How can a small protein grip a surface where oily groups lie among charged ones? Covering an aromatic ring is usually favorable, but covering a charge strips away water that something must replace. That is the problem posed by this site on a molybdopterin-dependent oxidoreductase from Paracoccaceae, approached here with a 69-residue minibinder. All structures and binding outcomes below are computer predictions, not measurements.

Target sequence: MLRRWFLAGAMAASACRVGARSQDDLLVVTGPGGQRHRFTEDDLAGFDWHRIATHTVWTEGLRVFEGPLLRDVLAACVADTAEIGQASLAMRALNDFRIDMPARDAWEFDVILARTMDGAPMRVRDKGPLWVVYPRDDRRELQTALYDERWIWQLCEIQITA

Starting binder: MSEEIMKQIKDKEDILRFIEKNFDKLSPQSQEYIKKYLKKGNLDEKVIKTLIKNELERAERFGIEIEKV

Computed backbone of the complex, before any changes:
């Protein structure tokens, strides 16, 4: 009964939202055995999202970032999260910029793959669609060049390596 | 090629010379990092060498000509 009426309305709204998505995958994660895991925007929206309010070296003022926890995305890509505790993450941006980060950061610092900034999805021009964000204001040790280099913007690929 | 250039980058002076010659050819991510940290004396040489290595590999894939130090 409820399904019939709302289904017609939802289908029209869904068509508009599907048209707003320009590409199939926002992120590809390759596990330690070489298995590829693809995440669309809808797939990433299916995770529990975490909120980080912080200053950054790239923005003015306090900004609010939201997106899935990095550790939750990684956990979906491995059979046992214990096997990646010492792993390195090879991170790649849309323009092929690359940096490594230790996988343990995802557990130690509640790092997110930010999709929105101040409530709006980030465009590629605005460091989107995904930006690695740490809770920088919460921990003095994160307020250093060492951790700031790990804030890769325009992230499109993660390879989990031993 | 990137391995050969990385062998020539031994200390902070080599890093600065590389950056002086090649800054405009680096990715925006590396340019912003360098602007924020190198000139302010907050240079972690291990971090910047890793960035340079990755930028050389990126340059090779895209046919970007890098000047040697």
């Amino acid at each position: 009964m409820l399904r019939r009426w709302f289904l017609a309305g939802a289908m029209a709204a869904s068509a508009c939202r599907v048209g707003a998505r320009s590409q199939d995958d926002l992120l590809v994660v390759t596990g330690p055995g070489g298995q590829r895991h693809r995440f669309t925007e809808d797939d990433l929206a299916g995770f529990d999202w975490h909120r980080i309010a912080t200053h950054t070296v790239w923005t003015e003022g306090l900004r609010v970032f939201e997106g899935p926890l990095l550790r939750d995305v990684l956990a979906a890509c491995v059979a046992d999260t214990a096997e990646i505790g010492q792993a390195s993450l090879a991170m790649r941006a849309l323009n092929d910029f690359r940096i490594d980060m230790p996988a343990r950061d995802a557990w130690e610092f509640d790092v997110i793959l930010a999709r929105t900034m101040d409530g709006a999805p980030m465009r590629v021009r605005d460091k989107g669609p995904l930006w690695v964000v740490y809770p920088r204001d919460d921990r003095r040790e994160l307020q250093t060049a060492l951790y700031d280099e790990r804030w890769i913007w325009q992230l499109c690929e993660i390879q989990i390596t031993a | 090629m990137s391995e050969e250039i990385m062998k020539q980058i031994k200390d902070k002076e080599d890093i600065l010379r590389f950056i002086e010659k090649n800054f405009d050819k680096l990715s925006p991510q590396s340019q912003e990092y360098i602007k924020k940290y190198l000139k302010k004396g907050n240079l972690d040489e291990k971090v910047i060498k890793t960035l340079i290595k990755n930028e050389l590999e990126r340059a090779e894939r895209f046919g970007i000509e890098i000047e040697k130090v």

The binder's helix 3 faces target residues N95, F97, A145, D148, E149 and W153. Its helix 4 follows the target's D96 to R98 strand and also meets L146 and E149. Each mutant is compared with the reference, meaning the best design so far, which at first is the starting binder. Mutations always refer to the binder.

Does Q29R, in helix 3, leave the binder's affinity intact?

Result: No, predicted affinity drops. Q29 donates or accepts a hydrogen bond with target N95 while lying against F97 and W153. A longer, charged arginine may suit that aromatic niche poorly, but the mutant has no reliable docked structure to confirm this. Q29 stays.

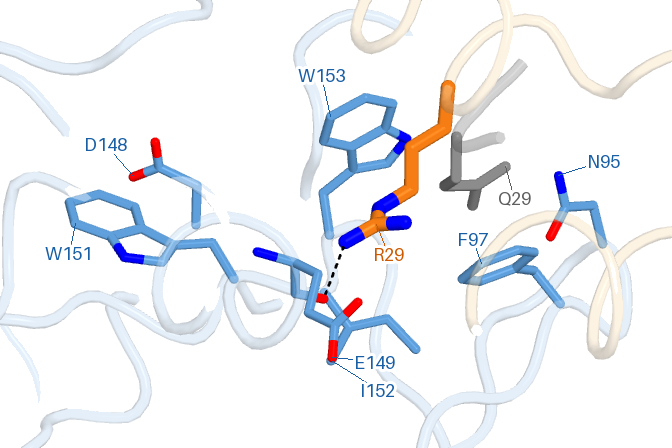
Q29R near target N95, F97 and W153, with the old side chain gray, the new one orange and target residues blue. These views use one predicted model apiece and draw its polar contacts as dashes; the text follows the consensus of the predictions, so the two can differ.

With Y37L in helix 3 and L51N in helix 4, does the binder hold the target more tightly than the reference does?

Result: No, modelled binding is weaker. In the reference, Y37 touches target A145 and hydrogen-bonds to D148, while L51 rests on F97. The mutant cannot be placed with confidence, and the loss cannot be assigned to either mutation. Both are dropped.

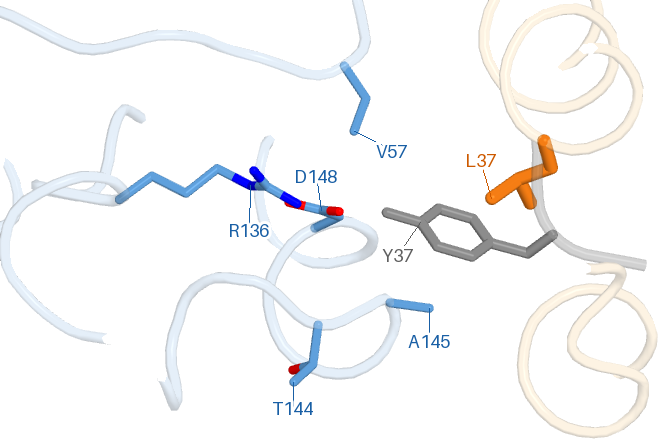
Y37L beside target T144, A145 and D148.

Following Y33L, in helix 3, how does binding compare with the reference?

Result: It is predicted to be far better. Tyrosine lies against target A145 and E149, whereas leucine meets D148 and E149. Nearby, binder E32 gains contact with W58 and a salt bridge to K127, and Y37 gains a hydrogen bond to the A145 backbone, although N54 stops pressing on R98. The smaller side chain plausibly lets the helix settle more comfortably. This mutant becomes the reference.

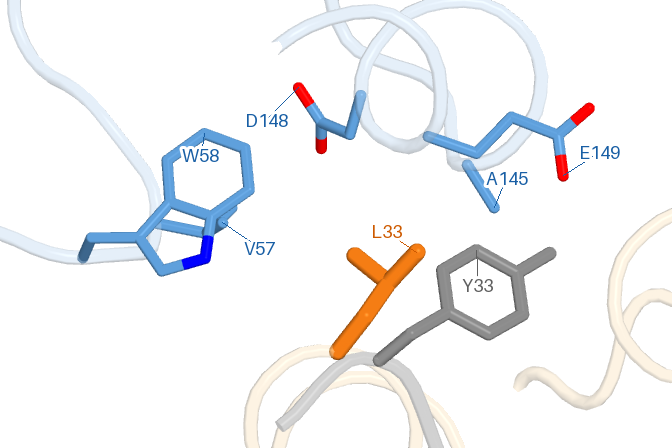
Y33L among target A145, D148 and E149.

What consequence does E32K, in helix 3, have for binding?

Result: Computed binding becomes much weaker. Lysine keeps the contact with target W58 and adds W153, but the salt bridge to K127 gives way to two positive charges close together. Their repulsion is the likely cause, and E32 is retained.

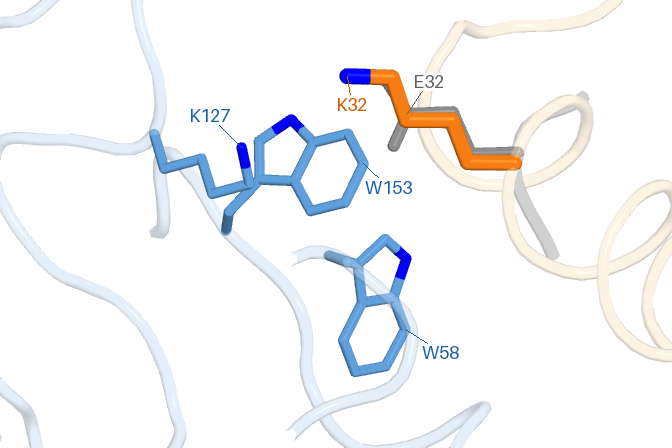
E32K with target W58, K127 and W153.

How does K36Y, in helix 3, alter the interaction with the target?

Result: The predicted interaction is enhanced. Both side chains touch target V57, so no new partner explains the gain. An aromatic ring may simply cover a nonpolar valine better than a flexible, charged lysine does. Y36 joins L33 in the reference.

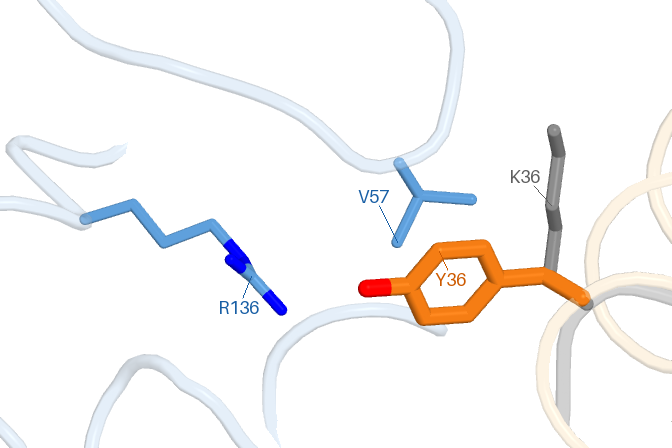
K36Y near target V57 and R136.

Does affinity survive Y37V in helix 3 together with V47M in helix 4?

Result: No, predicted affinity falls sharply. Valine cannot reproduce the hydrogen bonds from Y37 to target D148 and the A145 backbone. Methionine lengthens a side chain that already sits against A145, L146 and E149. With no trustworthy model of this complex, either or both could be responsible, and neither is kept.

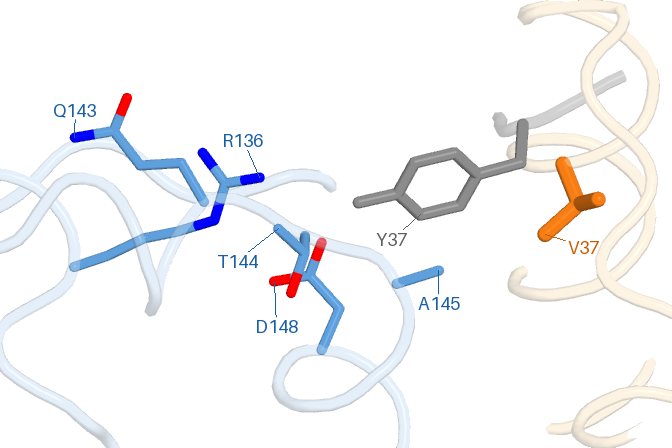
Y37V near target T144, A145 and D148.

Does the Y37K mutant bind more tightly than the reference?

Result: No, binding is expected to be far weaker. Lysine gives up the tyrosine's contacts with target A145 and D148 and forms a salt bridge with E149. The interface shifts as well: binder S30 and L33 reach F97 and Y36 reaches A145, but Q29 loses its hydrogen bond to N95, E32 leaves W58 and L33 leaves D148. The new ion pair seems poor compensation for this rearrangement. Y37 stays.

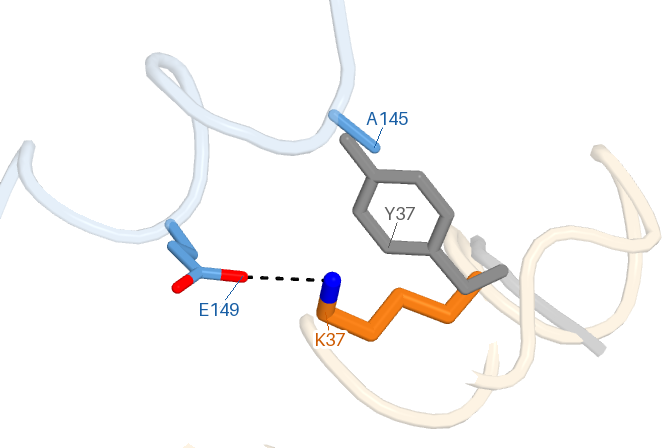
Y37K with target A145 and E149, the old binder overlaid on the new pose.

Following Y37A, how does the binder compare with the reference?

Result: It binds comparably in the model. Alanine makes no lasting target contact, so the hydrogen bonds to A145 and D148 disappear, while binder L33 picks up W58. Those bonds are apparently dispensable, which suggests that the lysine mutant suffers from more than their absence. The reference keeps Y37.

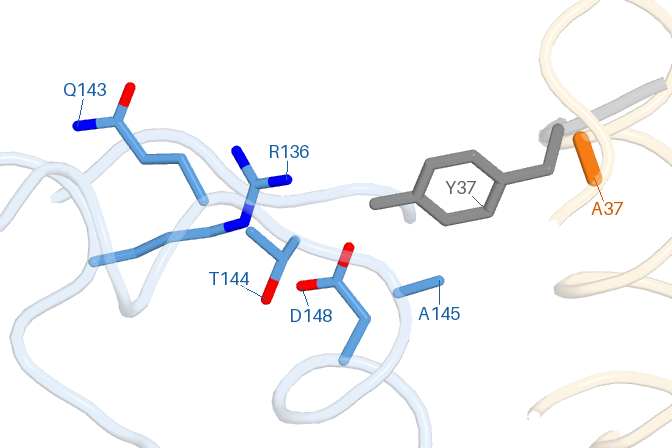
Y37A beside target A145 and D148.

What does L51A, in helix 4, do to binding?

Result: Predicted binding becomes weaker. Leucine leans on target F97, whereas alanine falls short of the ring and only grazes E149. Losing this hydrophobic cover probably explains the decline, and may also have contributed in the earlier double mutant containing L51N. L51 remains.

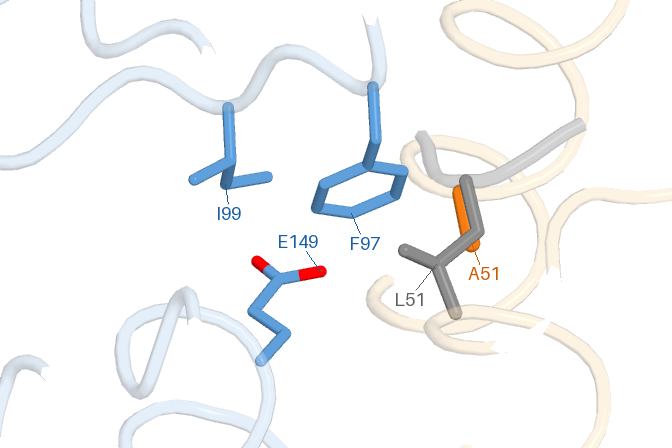
L51A near target F97, I99 and E149.

How does Y37H change the interaction?

Result: The computed interaction is diminished. Histidine still touches target A145 and hydrogen-bonds to D148, but loses the bond to the A145 backbone and the snug fit against D148. Binder R58 also loses contact with D96. Since alanine is tolerated here, missing contacts alone are an inadequate explanation; a polar ring that fits imperfectly may cost more than an empty space. Histidine is not adopted.

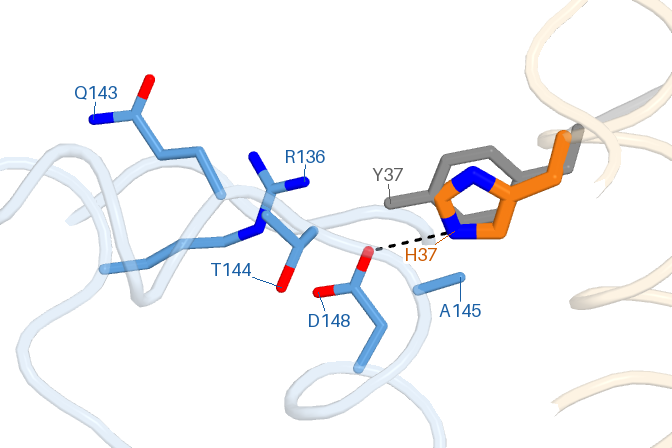
Y37H facing target A145 and D148.

Does E32F leave affinity intact?

Result: Yes, predicted affinity is about the same. In the current reference, E32 touches target W58 without a steady salt bridge to K127. Phenylalanine spreads across V57, W58 and W153, and binder L33 gains W58 as Y37 eases off D148. The broader contact brings no net benefit, so E32 stays, though its negative charge appears unnecessary.

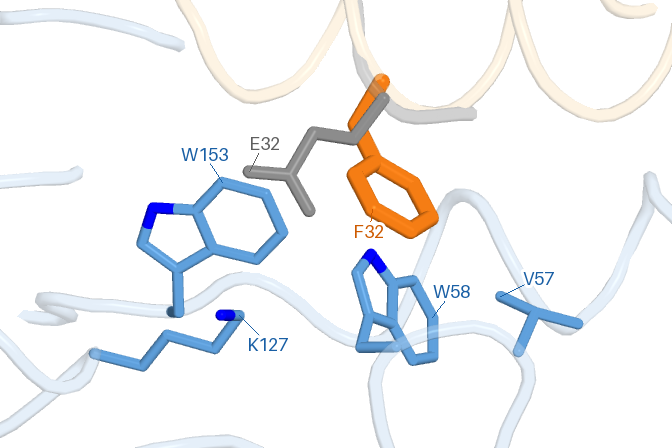
E32F among target V57, W58 and W153.

Do R17K and F23L, both in helix 2, make the binder hold on more tightly?

Result: No, modelled binding is essentially unchanged. Neither position has a sustained contact with the target before or after mutation, and each keeps its basic or hydrophobic character. The pair is not carried forward.

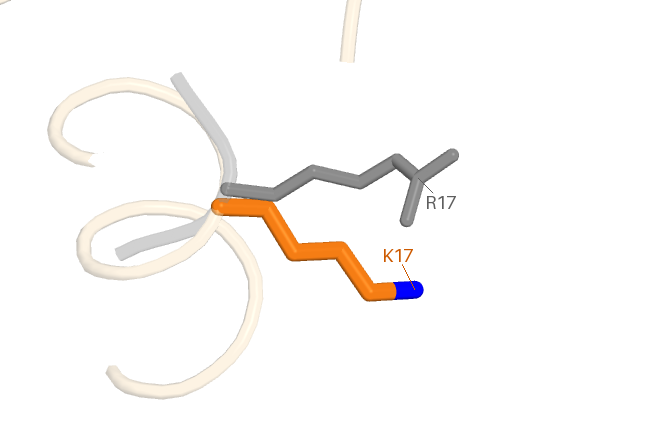
R17K, with no target residue close enough to draw.

After N54D, in helix 4, how does binding compare with the reference?

Result: It is predicted to be worse. The asparagine hydrogen-bonds to the backbone of target R98, while aspartate merely brushes R98 and I99. Aspartate lacks the amide's hydrogen-bond donor and brings negative charge toward a strand that carries D100, and either could be unfavorable. The mutation is discarded.

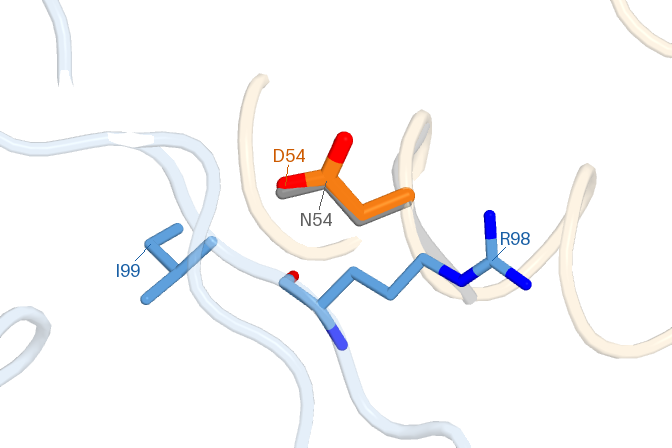
N54D beside target R98 and I99.

What effect does I66V, in the loop near the binder's C terminus, have on binding?

Result: Essentially none is predicted. Neither isoleucine nor valine makes steady contact with the target, so removing a methyl group has little to act on. I66 is retained.

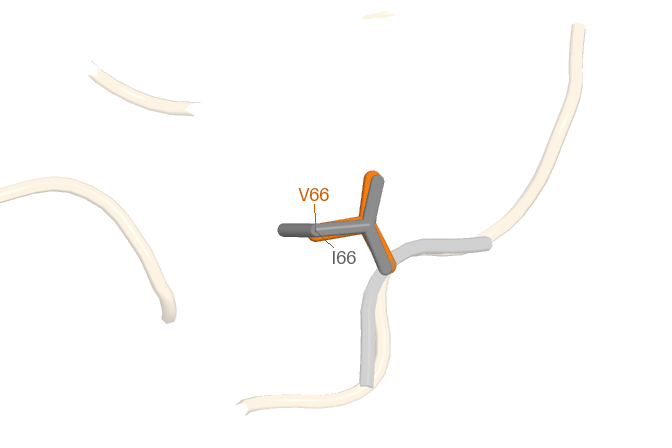
I66V, with no target residue within drawing range.

How does L33Y, which restores the original residue, alter the interaction?

Result: The modelled interaction is greatly diminished. Tyrosine keeps leucine's contacts with target D148 and E149, adds A145 and even hydrogen-bonds to its backbone. Yet the preference for leucine holds, now with Y36 present. The contacts alone do not explain this; the ring may crowd the site or shield the acids from water. L33 stays.

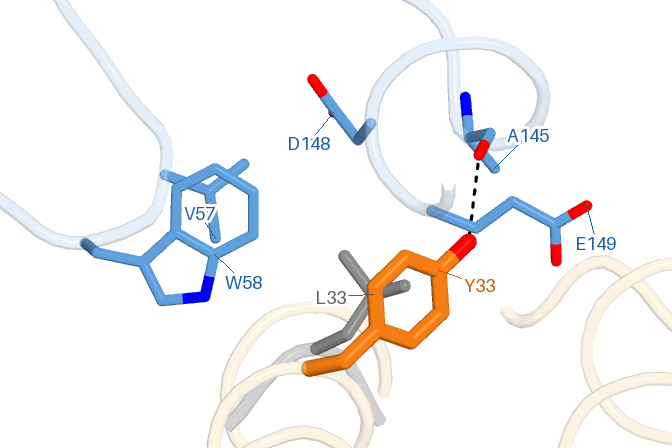
L33Y against target A145, D148 and E149.

Is affinity preserved with R58K and F62Q, both in helix 4?

Result: Yes, computed affinity is about level. Lysine lacks arginine's hydrogen bond to the backbone of target N95, but touches F97 as well as D96. Glutamine only skims N95 and D96, which phenylalanine covers. Meanwhile, binder R61 gains a hydrogen bond to the D96 backbone. Gains and losses may cancel, and the reference is unchanged.

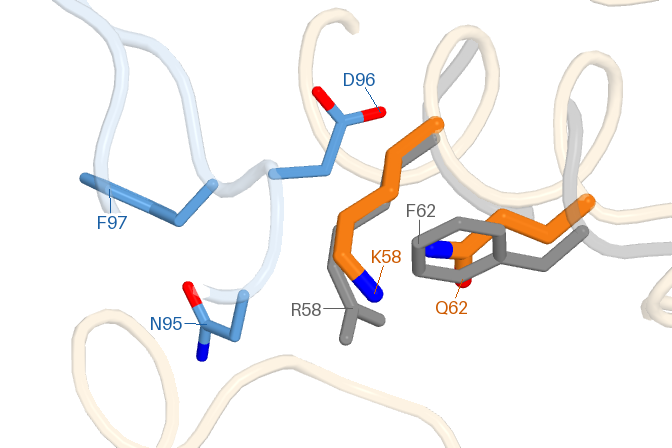
R58K and F62Q near target N95, D96 and F97.

With N54K and F62L in helix 4, does the binder bind more tightly than the reference?

Result: Yes, tighter binding is predicted. K54 trades the hydrogen bond to the target's R98 backbone for contact along R98 and I99 and a salt bridge with D100. L62 stays against D96 but releases N95, and binder R61 gains a hydrogen bond to the D96 backbone. Charge pairing with D100 would agree with the decline seen for N54D, but neither mutation is tested alone, so the credit belongs to the pair. Both enter the reference.

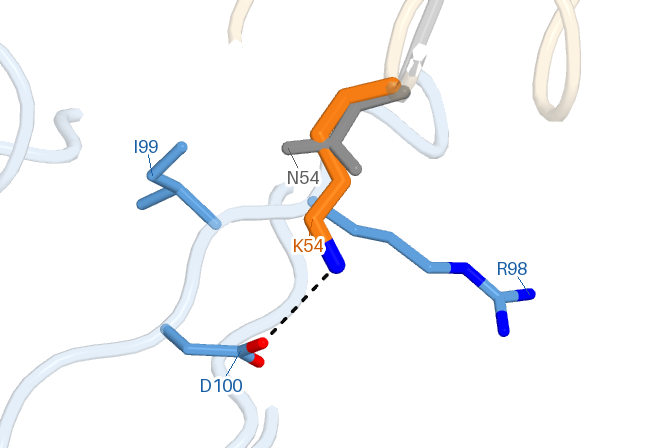
N54K alongside target R98, I99 and D100.

Following E32Q, how does the binder compare with the reference?

Result: Its expected binding is comparable. Glutamine rests against target W58 just as glutamate does. With phenylalanine also tolerated, the E32K penalty looks more like the cost of adding positive charge near K127 than of removing an acid. E32 stays.

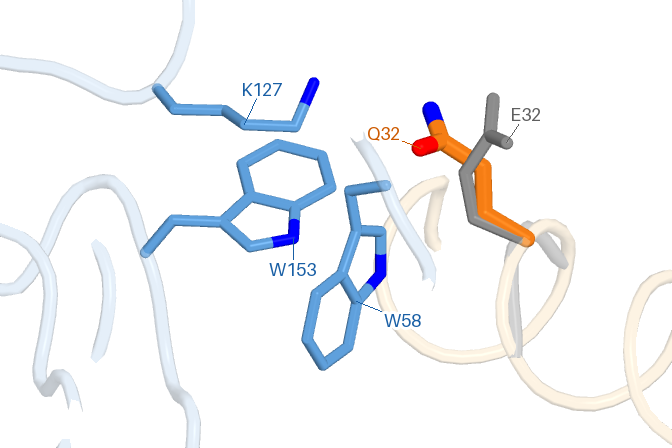
E32Q near target W58, K127 and W153.

What consequence does T50Y, in helix 4, have for binding?

Result: Predicted binding hardly changes. Threonine scarcely reaches target I99 and E149, whereas tyrosine lies against both and hydrogen-bonds to the side chain and backbone of D100. However, binder K54 loses its contact with I99, so the ring may partly replace an interaction already in place. T50 is kept.

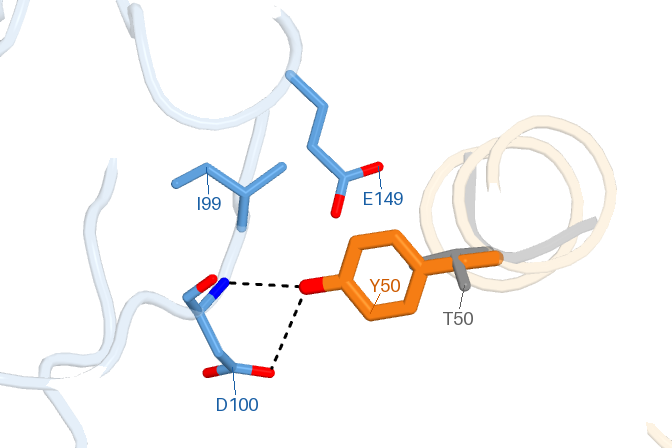
T50Y with target I99, D100 and E149.

The best design overall carries Y33L, K36Y, N54K and F62L. It is predicted to bind far better than the starting binder, and its interface is modelled with confidence.

Final binder: MSEEIMKQIKDKEDILRFIEKNFDKLSPQSQELIKYYLKKGNLDEKVIKTLIKKELERAERLGIEIEKV

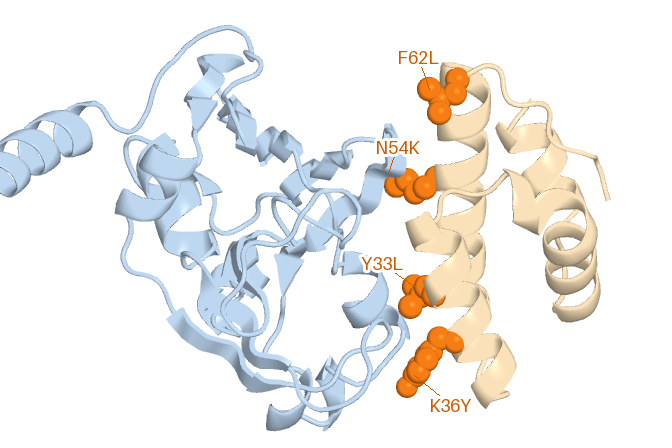
The final complex, with the target pale blue, the binder pale orange and side chains that differ from the start shown as orange spheres.

What, then, does this target want? On the binder's helix 3, the predictions favor a medium-sized aliphatic residue at 33, with leucine strongly preferred to tyrosine beside target D148 and E149. They favor tyrosine over lysine at 36, against V57, and glutamine over arginine at 29, where it meets N95, F97 and W153. Position 32 accepts acidic, amide or aromatic side chains against W58. Position 37 accepts tyrosine against A145 and D148, or simply alanine.

On helix 4, the predictions favor a hydrophobic side chain at 51 long enough to reach target F97, and lysine at 54, near D100, together with leucine at 62, against D96. Binder V47 sits against A145, L146 and E149, while R58 and R61 engage N95 and D96, although none of these is tested on its own.

The predictions argue against lysine at 32 near target K127, lysine or histidine at 37, aspartate at 54 and trimming L51 to alanine. They also caution against adding contacts for their own sake, since larger rings at 32 and 50 bring no computed gain and the one at 33 brings a large loss.